# A nanobody against a Cro/CI family transcriptional regulator

The starting design is a 115-residue nanobody that sits against its target, a Cro/CI family transcriptional regulator, mainly through CDR3 and the neighbouring framework.

Target sequence: MPAKERPVETVVRLAGGQAELARRCNTSQPRIWQCVHRNKRVPADLVIPFEKAVDGQVTRHQLRPDLYPEEEPTASR

Starting nanobody: QLQLVESGGGLVQAGGSMRLSCAASRNAEINEMGWHRQAPGKQRELVAKIRREKGGIADSVKGRFTISRDNTKNTVYLQMNSLKVEDTAVYYCAAFLYSESDFYWGQGTQVTVSS

Predicted starting complex, target first:
């Protein structure tokens, strides 16, 4: 397991792969591939679906801090 | 590069207790620390996480596990009580640094609960 991961990489791994993440998010596997390899940032419409797909293990604040800034520390999910 | 080092794992009988520790290699400002676990053949799951002084615990271990953090040592602890065989897993320390937008993971420590 890599010692360092981008949040999108963590989401893919926790979901069990790109195809499974795509299924959970009602999107295509090629779109997930682009999120991992081409996009600089997770598309805004996929942020909440990604968070839900992994039961909040990676949050909207971690995926897109520019769209969902942390104002106070979160106590739990 | 931040490194996370877990310790405290091992073999314990059901009903017993164990405390895991995870120390960060430098005094970086770490926004969130926590523990995940992975049992054989299962997906990795969040067990507990803590930001500053506020912690959260997964429902499956609520009332039995407690998370705490010593910010002076950049160390997080997982106190595990009333252990069950189903708690057997590799436990991974995790940290998230907002300034880097990255997760960091430890190598894991095995916890084995025997009946």
């Amino acid at each position: 397991m890599p010692a360092k991961e981008r949040p999108v990489e963590t989401v893919v791994r926790l979901a069990g792969g790109q195809a499974e993440l795509a299924r959970r998010c009602n999107t295509s596997q090629p779109r997930i591939w682009q999120c991992v390899h081409r996009n600089k940032r997770v598309p805004a419409d996929l942020v909440i679906p990604f968070e839900k797909a992994v039961d909040g293990q990676v949050t909207r604040h971690q995926l897109r801090p520019d769209l969902y800034p942390e104002e106070e520390p979160t106590a739990s999910r | 590069q931040l490194q996370l080092v877990e310790s405290g794992g091992g073999l314990v009988q059901a009903g017993g207790s164990m405390r895991l520790s995870c120390a960060a290699s430098r005094n970086a400002e770490i926004n969130e620390m926590g523990w995940h676990r992975q049992a054989p053949g299962k997906q990795r799951e969040l067990v507990a996480k803590i930001r500053r002084e506020k912690g959260g615990i997964a429902d499956s271990v609520k009332g039995r596990f407690t998370i705490s953090r010593d910010n002076t040592k950049n160390t997080v602890y997982l106190q595990m009580n009333s252990l069950k065989v189903e708690d057997t897993a590799v436990y991974y320390c995790a940290a998230f640094l907002y300034s880097e937008s990255d997760f960091y993971w430890g190598q894991g420590t095995q916890v084995t609960v025997s009946s």

Numbering runs sequentially along each chain, with no antibody scheme. The binder's Phe103 and Trp105 make backbone hydrogen bonds with target Glu5 and Ala3, while its Asp102 and Tyr104 flank target Lys4. Binder Phe96 and Phe103 lie against the target's helical residues Pro7 and Gln62, and Arg51 in CDR2 forms a salt bridge with target Glu70.

All structures and outcomes here are computed, with each variant judged on its predicted interface and none assayed. Each round starts from the best design so far.

## CDR1

Round 1 makes the replacement E29F, at a glutamate with no consistent target contact. Computed binding goes up, and Phe29 is carried forward. The phenylalanine finds no steady partner either, although binder Leu46 now rests on target Gln57 and binder Tyr98 on target His61. The effect may be indirect, since nothing at position 29 itself explains it.

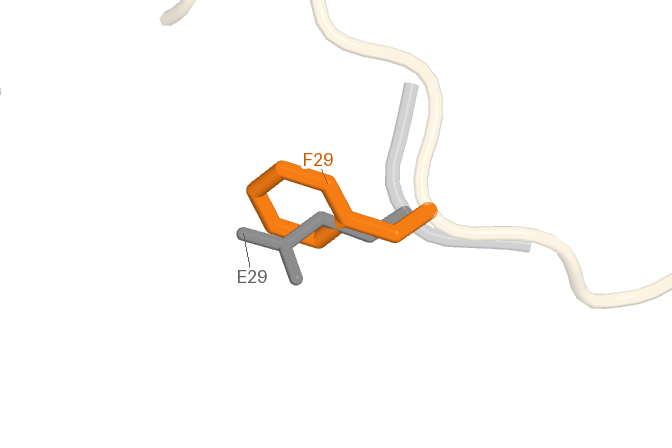
E29F, with the old side chain gray and the new one orange; target residues, blue in close-ups, are too distant to appear here. Dashes in these pictures mark polar contacts in a single prediction; the text counts only contacts that most of the models share.

## CDR3 and the target's N-terminal segment

Round 2 tries Y104E, at the tyrosine lying against target Lys4. The variant is predicted to bind far more weakly, and Tyr104 stays. The nanobody can no longer be placed with confidence. A glutamate beside a lysine looks attractive, but a broad ring along the lysine's aliphatic stem may matter more than an opposite charge.

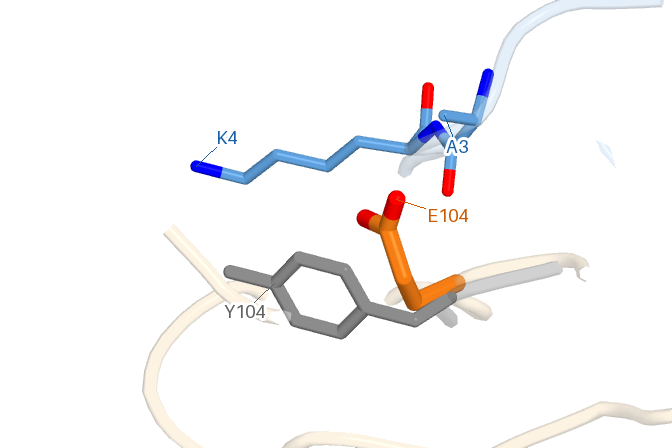
Y104E laid onto the earlier design's pose, beside target Ala3 and Lys4.

In round 3, F103W changes the residue that pairs with the backbone of target Glu5 and sets its ring among Pro7, Thr10, Val58 and Gln62. It ranks far worse and is dropped. No reliable pose emerges, so it is only an inference that the indole is too bulky for this site.

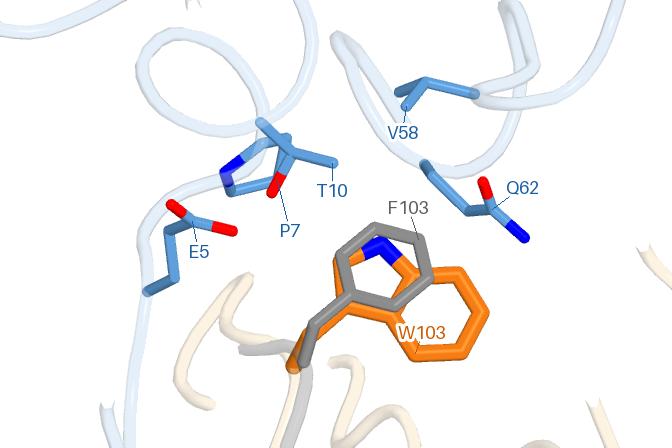
F103W among target Glu5, Pro7, Thr10, Val58 and Gln62.

Round 4 returns to the tyrosine on target Lys4 with Y104L. The predicted effect is negative, so the tyrosine is retained. The docking becomes uncertain even though leucine is nonpolar, which suggests that hydrophobicity alone cannot stand in for the ring.

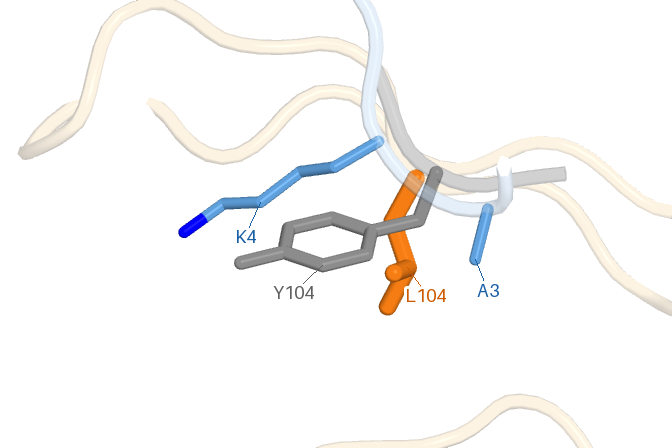
Y104L next to target Ala3 and Lys4.

Round 5 introduces F96L, where the phenylalanine touches target Pro7 and Gln62. Computed binding goes down sharply, and Phe96 remains. There is no dependable model of the new contacts. Aromatic faces often stack well on proline, and a smaller, branched leucine may cover this surface poorly.

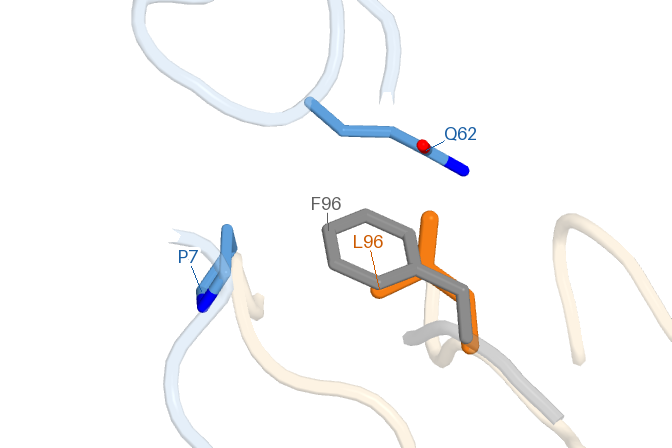
L96 from the F96L replacement, laid onto the earlier design's pose, with target Pro7 and Gln62.

In round 6 the replacement is E100V, at a glutamate that only grazes target Lys4. This variant ranks far worse and is set aside. Its placement is unresolved, and so faint an original contact hardly explains the loss. The glutamate may help through longer-range attraction to the lysine, or by supporting the shape of CDR3.

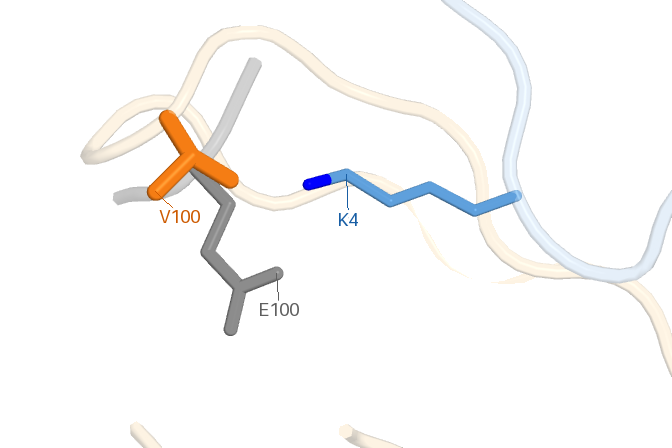
E100V near target Lys4.

Round 7 tests Y104I, again at the ring alongside target Lys4. Predicted binding is much weaker, and the replacement is discarded. As with leucine, no convincing complex forms. Isoleucine also lacks a flat face, and its branching near the backbone might account for the larger penalty.

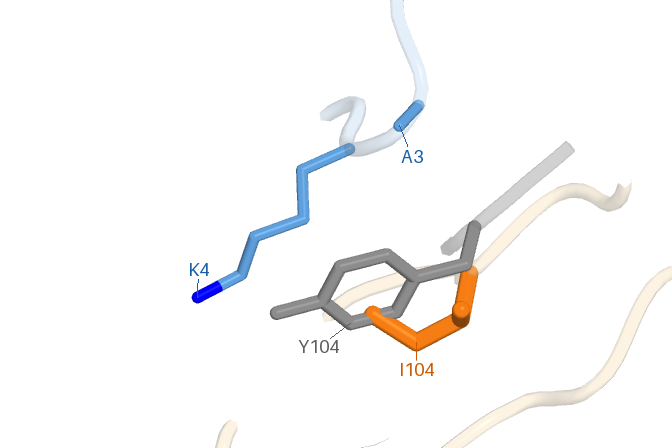
Y104I beside target Ala3 and Lys4.

Round 8 makes F103T, at the phenylalanine surrounded by target Pro7, Thr10, Val58 and Gln62. The predicted effect is strongly negative, so Phe103 is kept. The pose is uncertain. Threonine could in principle preserve the backbone bond to target Glu5, but it is probably too small and polar to fill the ring's place.

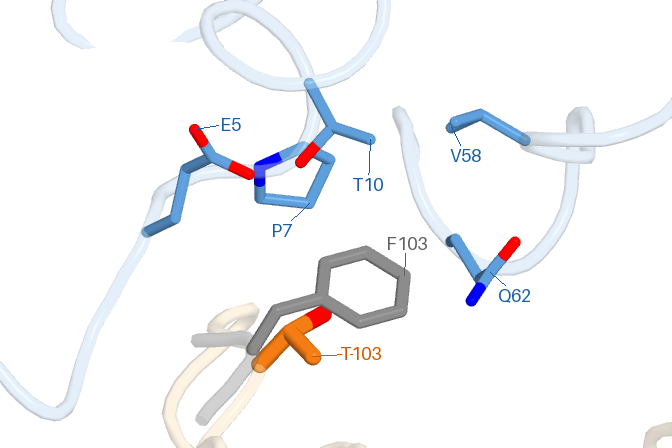
F103T with target Glu5, Pro7, Thr10, Val58 and Gln62.

Round 9 combines E100D and Y104A, at the glutamate that brushes target Lys4 and the tyrosine that leans on it. The pair ranks far worse, and neither is adopted. The model gives no trustworthy arrangement. Losing the ring would fit the other results at position 104, but the shorter acid's share cannot be separated out.

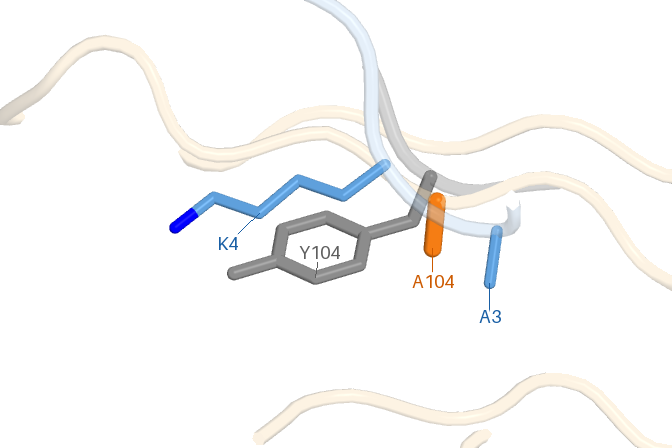
Y104A laid onto the earlier design's pose, near target Ala3 and Lys4.

## CDR2 and the charged contacts

Round 10 pairs R51H with D102N, at residues that form salt bridges with target Glu70 and Lys4, respectively. Computed binding is about the same, and the best design so far stands. His51 hydrogen-bonds to Glu70, Asn102 still touches Lys4, and binder Tyr92 leaves target Met1. Binder Arg52 takes over the salt bridge to Glu70, which may compensate for the missing arginine.

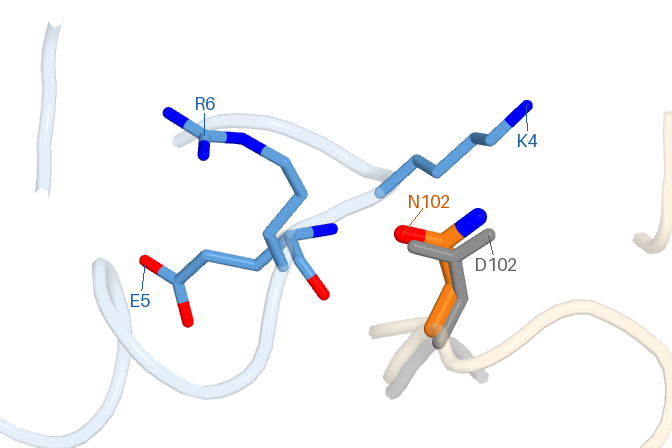
D102N alongside target Lys4, Glu5 and Arg6.

Round 11 brings E53T, at a CDR2 glutamate without a regular partner on the target. The variant is predicted to bind far more tightly, and Thr53 joins Phe29 in the best design so far. The threonine hydrogen-bonds to target Glu72. The likely benefit is both that bond and the removal of a negative charge near the acidic run from target Glu70 to Glu72.

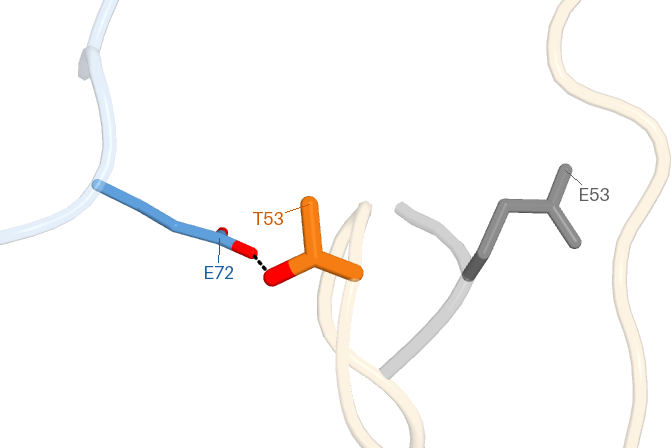
E53T with target Glu72.

Round 12 makes K49W and R52G. In the current design, Lys49 hydrogen-bonds to the backbone of target Gly56, while Arg52 has no lasting contact. Computed binding drops steeply, and both original residues stay. With no secure pose, the cause is open: tryptophan may crowd the site and forfeit the lysine's bond, while glycine may loosen the loop. Each also removes a positive charge.

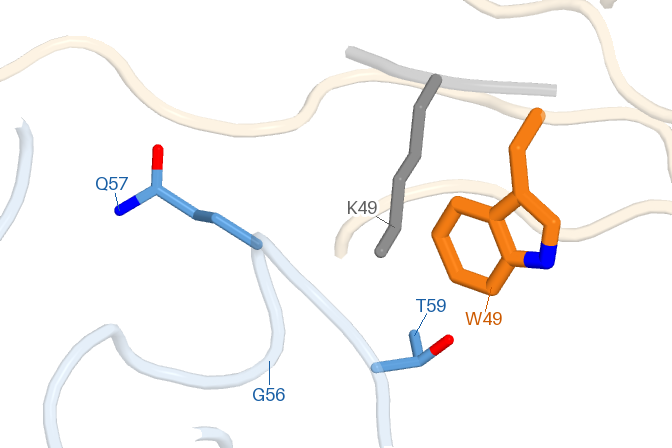
K49W near target Gly56, Gln57 and Thr59.

## The surface around target Pro7 and Gln62

In round 13, F96H alters the ring resting on target Pro7 and Gln62. It ranks far worse and is not kept. The binder's position is again poorly defined. Histidine is flat but smaller and more polar, so together with the leucine result this suggests a need for a ring that is also hydrophobic.

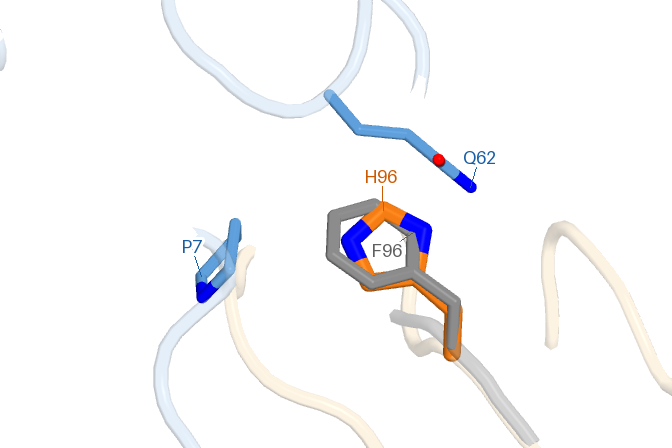
F96H laid onto the earlier design's pose, against target Pro7 and Gln62.

Round 14 tries F103Y, adding a hydroxyl to the ring that contacts target Pro7, Thr10, Val58 and Gln62. The variant is predicted to bind much more weakly, leaving Phe103 in place. It cannot be docked reliably. The site presumably has no room, or no hydrogen-bonding partner, for a polar tip on the ring.

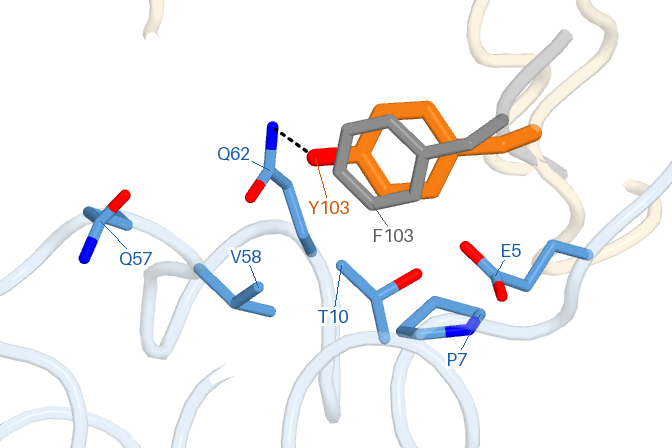
F103Y among target Glu5, Pro7, Thr10, Gln57, Val58 and Gln62.

## The CDR3 tip and its neighbours

Round 15 combines F29L and D102I. Phe29 by now lies against target Thr74, Ala75 and Ser76, and Asp102 has its salt bridge with target Lys4. The predicted effect is negative, and neither replacement is retained. Leu29 makes no steady contact, while Ile102 touches target Lys4 and Arg6. Binder Thr53 loses its bond to target Glu72, and Trp105 its packing on target Glu5. A looser hold on the target's C-terminal tail is a plausible cause, though either replacement could be responsible.

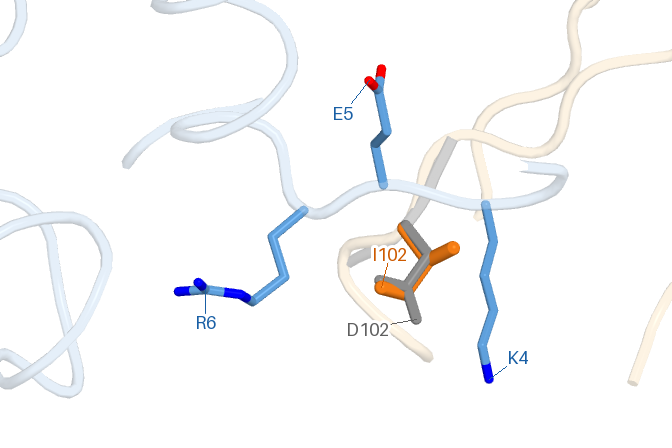
D102I beside target Lys4, Glu5 and Arg6.

Round 16 makes Y98H and S101W. Tyr98 spreads across target His61, Gln62, Pro65, Glu70 and Thr74, hydrogen-bonding to Glu70, whereas Ser101 just reaches target Arg6 and Pro7. Computed binding goes far down, and the pair is dropped. His98 keeps only Pro65 and Thr74. Trp101 lies on Arg6 and Pro7, with hydrogen bonds to Arg6 and the Gln62 backbone, while binder Trp105 stops packing on target Glu5. The bulky newcomer may shift the loop, or histidine may suit position 98 poorly.

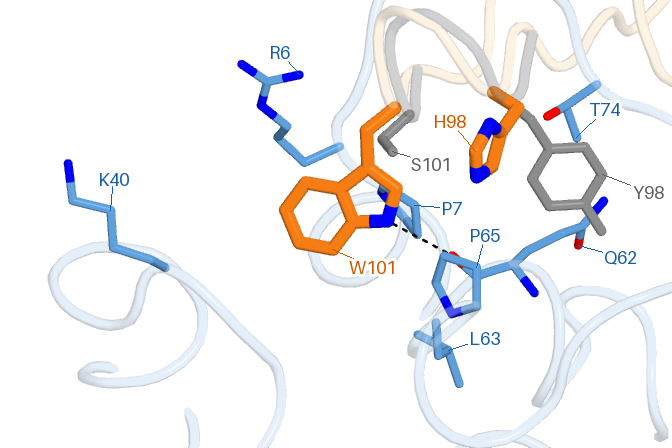
Y98H and S101W, with target residues including Arg6, Pro7, Gln62, Pro65 and Thr74.

Round 17 pairs Y98L with D102A, changing that same widely engaged tyrosine and the aspartate bridged to target Lys4. The variant ranks better, and both replacements are carried forward. Leu98 touches only target Pro65, Ala102 stays against Lys4, and binder Trp105 again gives up its packing on target Glu5. Binder Glu100 now forms the salt bridge with Lys4. That change of partner may outweigh the lost contacts, although this round alone cannot assign the credit.

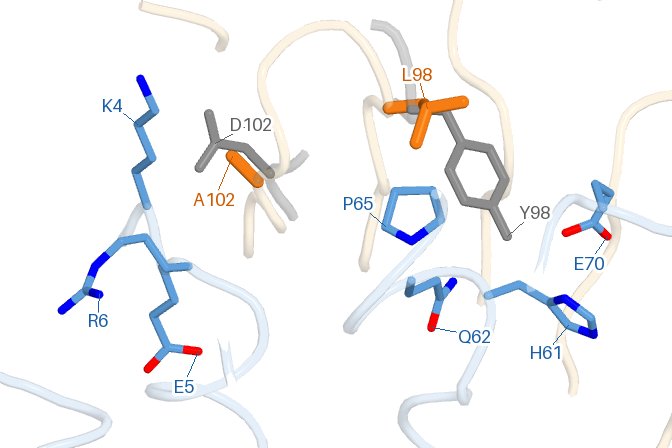
Y98L and D102A, with target residues including Lys4, His61, Gln62, Pro65 and Glu70.

Round 18 applies A102D, returning aspartate to the position where alanine touches target Lys4. The predicted effect is strongly negative, so Ala102 stays. Asp102 regains its salt bridge, but binder Glu100 loses its own, and Arg51 no longer packs against target Glu70. This isolates position 102: with Leu98 present, alanine is clearly preferred. The acids probably compete for the lysine, with Glu100 the more favorable partner in this setting.

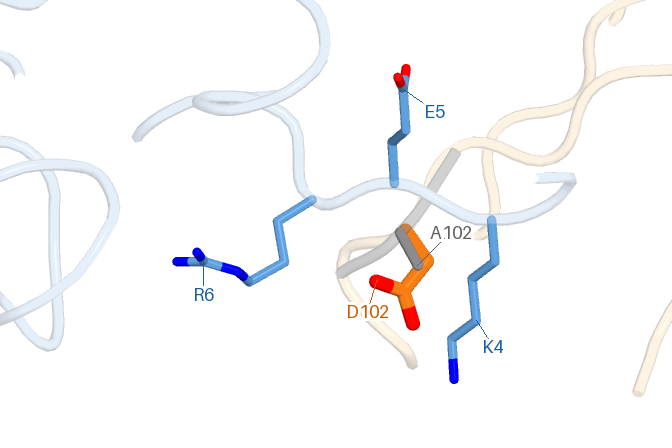
A102D next to target Lys4, Glu5 and Arg6.

## The whole interface

The best design overall comes from round 17. It carries E29F, E53T, Y98L and D102A, has a confidently modelled interface, and is predicted to bind far more tightly than the start.

Final nanobody: QLQLVESGGGLVQAGGSMRLSCAASRNAFINEMGWHRQAPGKQRELVAKIRRTKGGIADSVKGRFTISRDNTKNTVYLQMNSLKVEDTAVYYCAAFLLSESAFYWGQGTQVTVSS

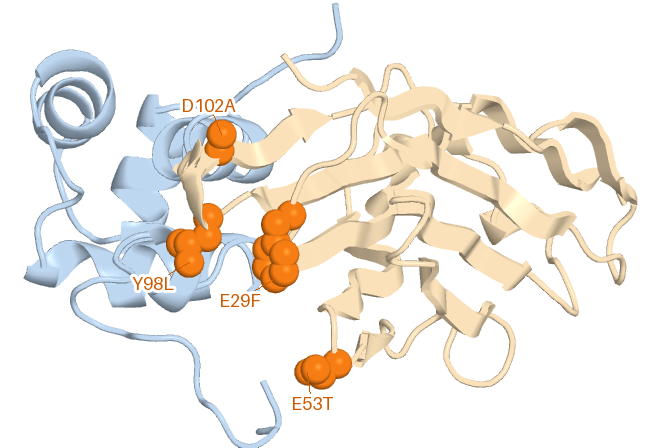
The final complex, with the target pale blue, the binder pale orange and the side chains that differ from the start as orange spheres.

The predictions favor an aromatic CDR3 core, held by backbone bonds from binder Phe103 and Trp105 to target Glu5 and Ala3. Phenylalanine is preferred at 103, among target Pro7, Thr10, Val58 and Gln62, and at 96, against Gln62. Around target Lys4, the favored binder arrangement is tyrosine at 104, glutamate at 100 and a small, neutral alanine at 102. Leucine at 98 is compatible with this, resting on target Pro65, but has no demonstrated benefit of its own.

In CDR2, the predictions favor a neutral threonine at 53, although its bond to target Glu72 is not a steady feature of the final model. The best design also keeps Lys49 for the backbone of target Gly56 and Arg51 opposite target Glu70.

The changes to avoid, by these predictions, are larger, smaller or more polar residues at binder position 103, leucine or histidine at 96, loss of the ring at 104, and valine at 100. Acids are disfavored at 53 and, alongside Leu98, at 102, even though an aspartate there makes a salt bridge with the target.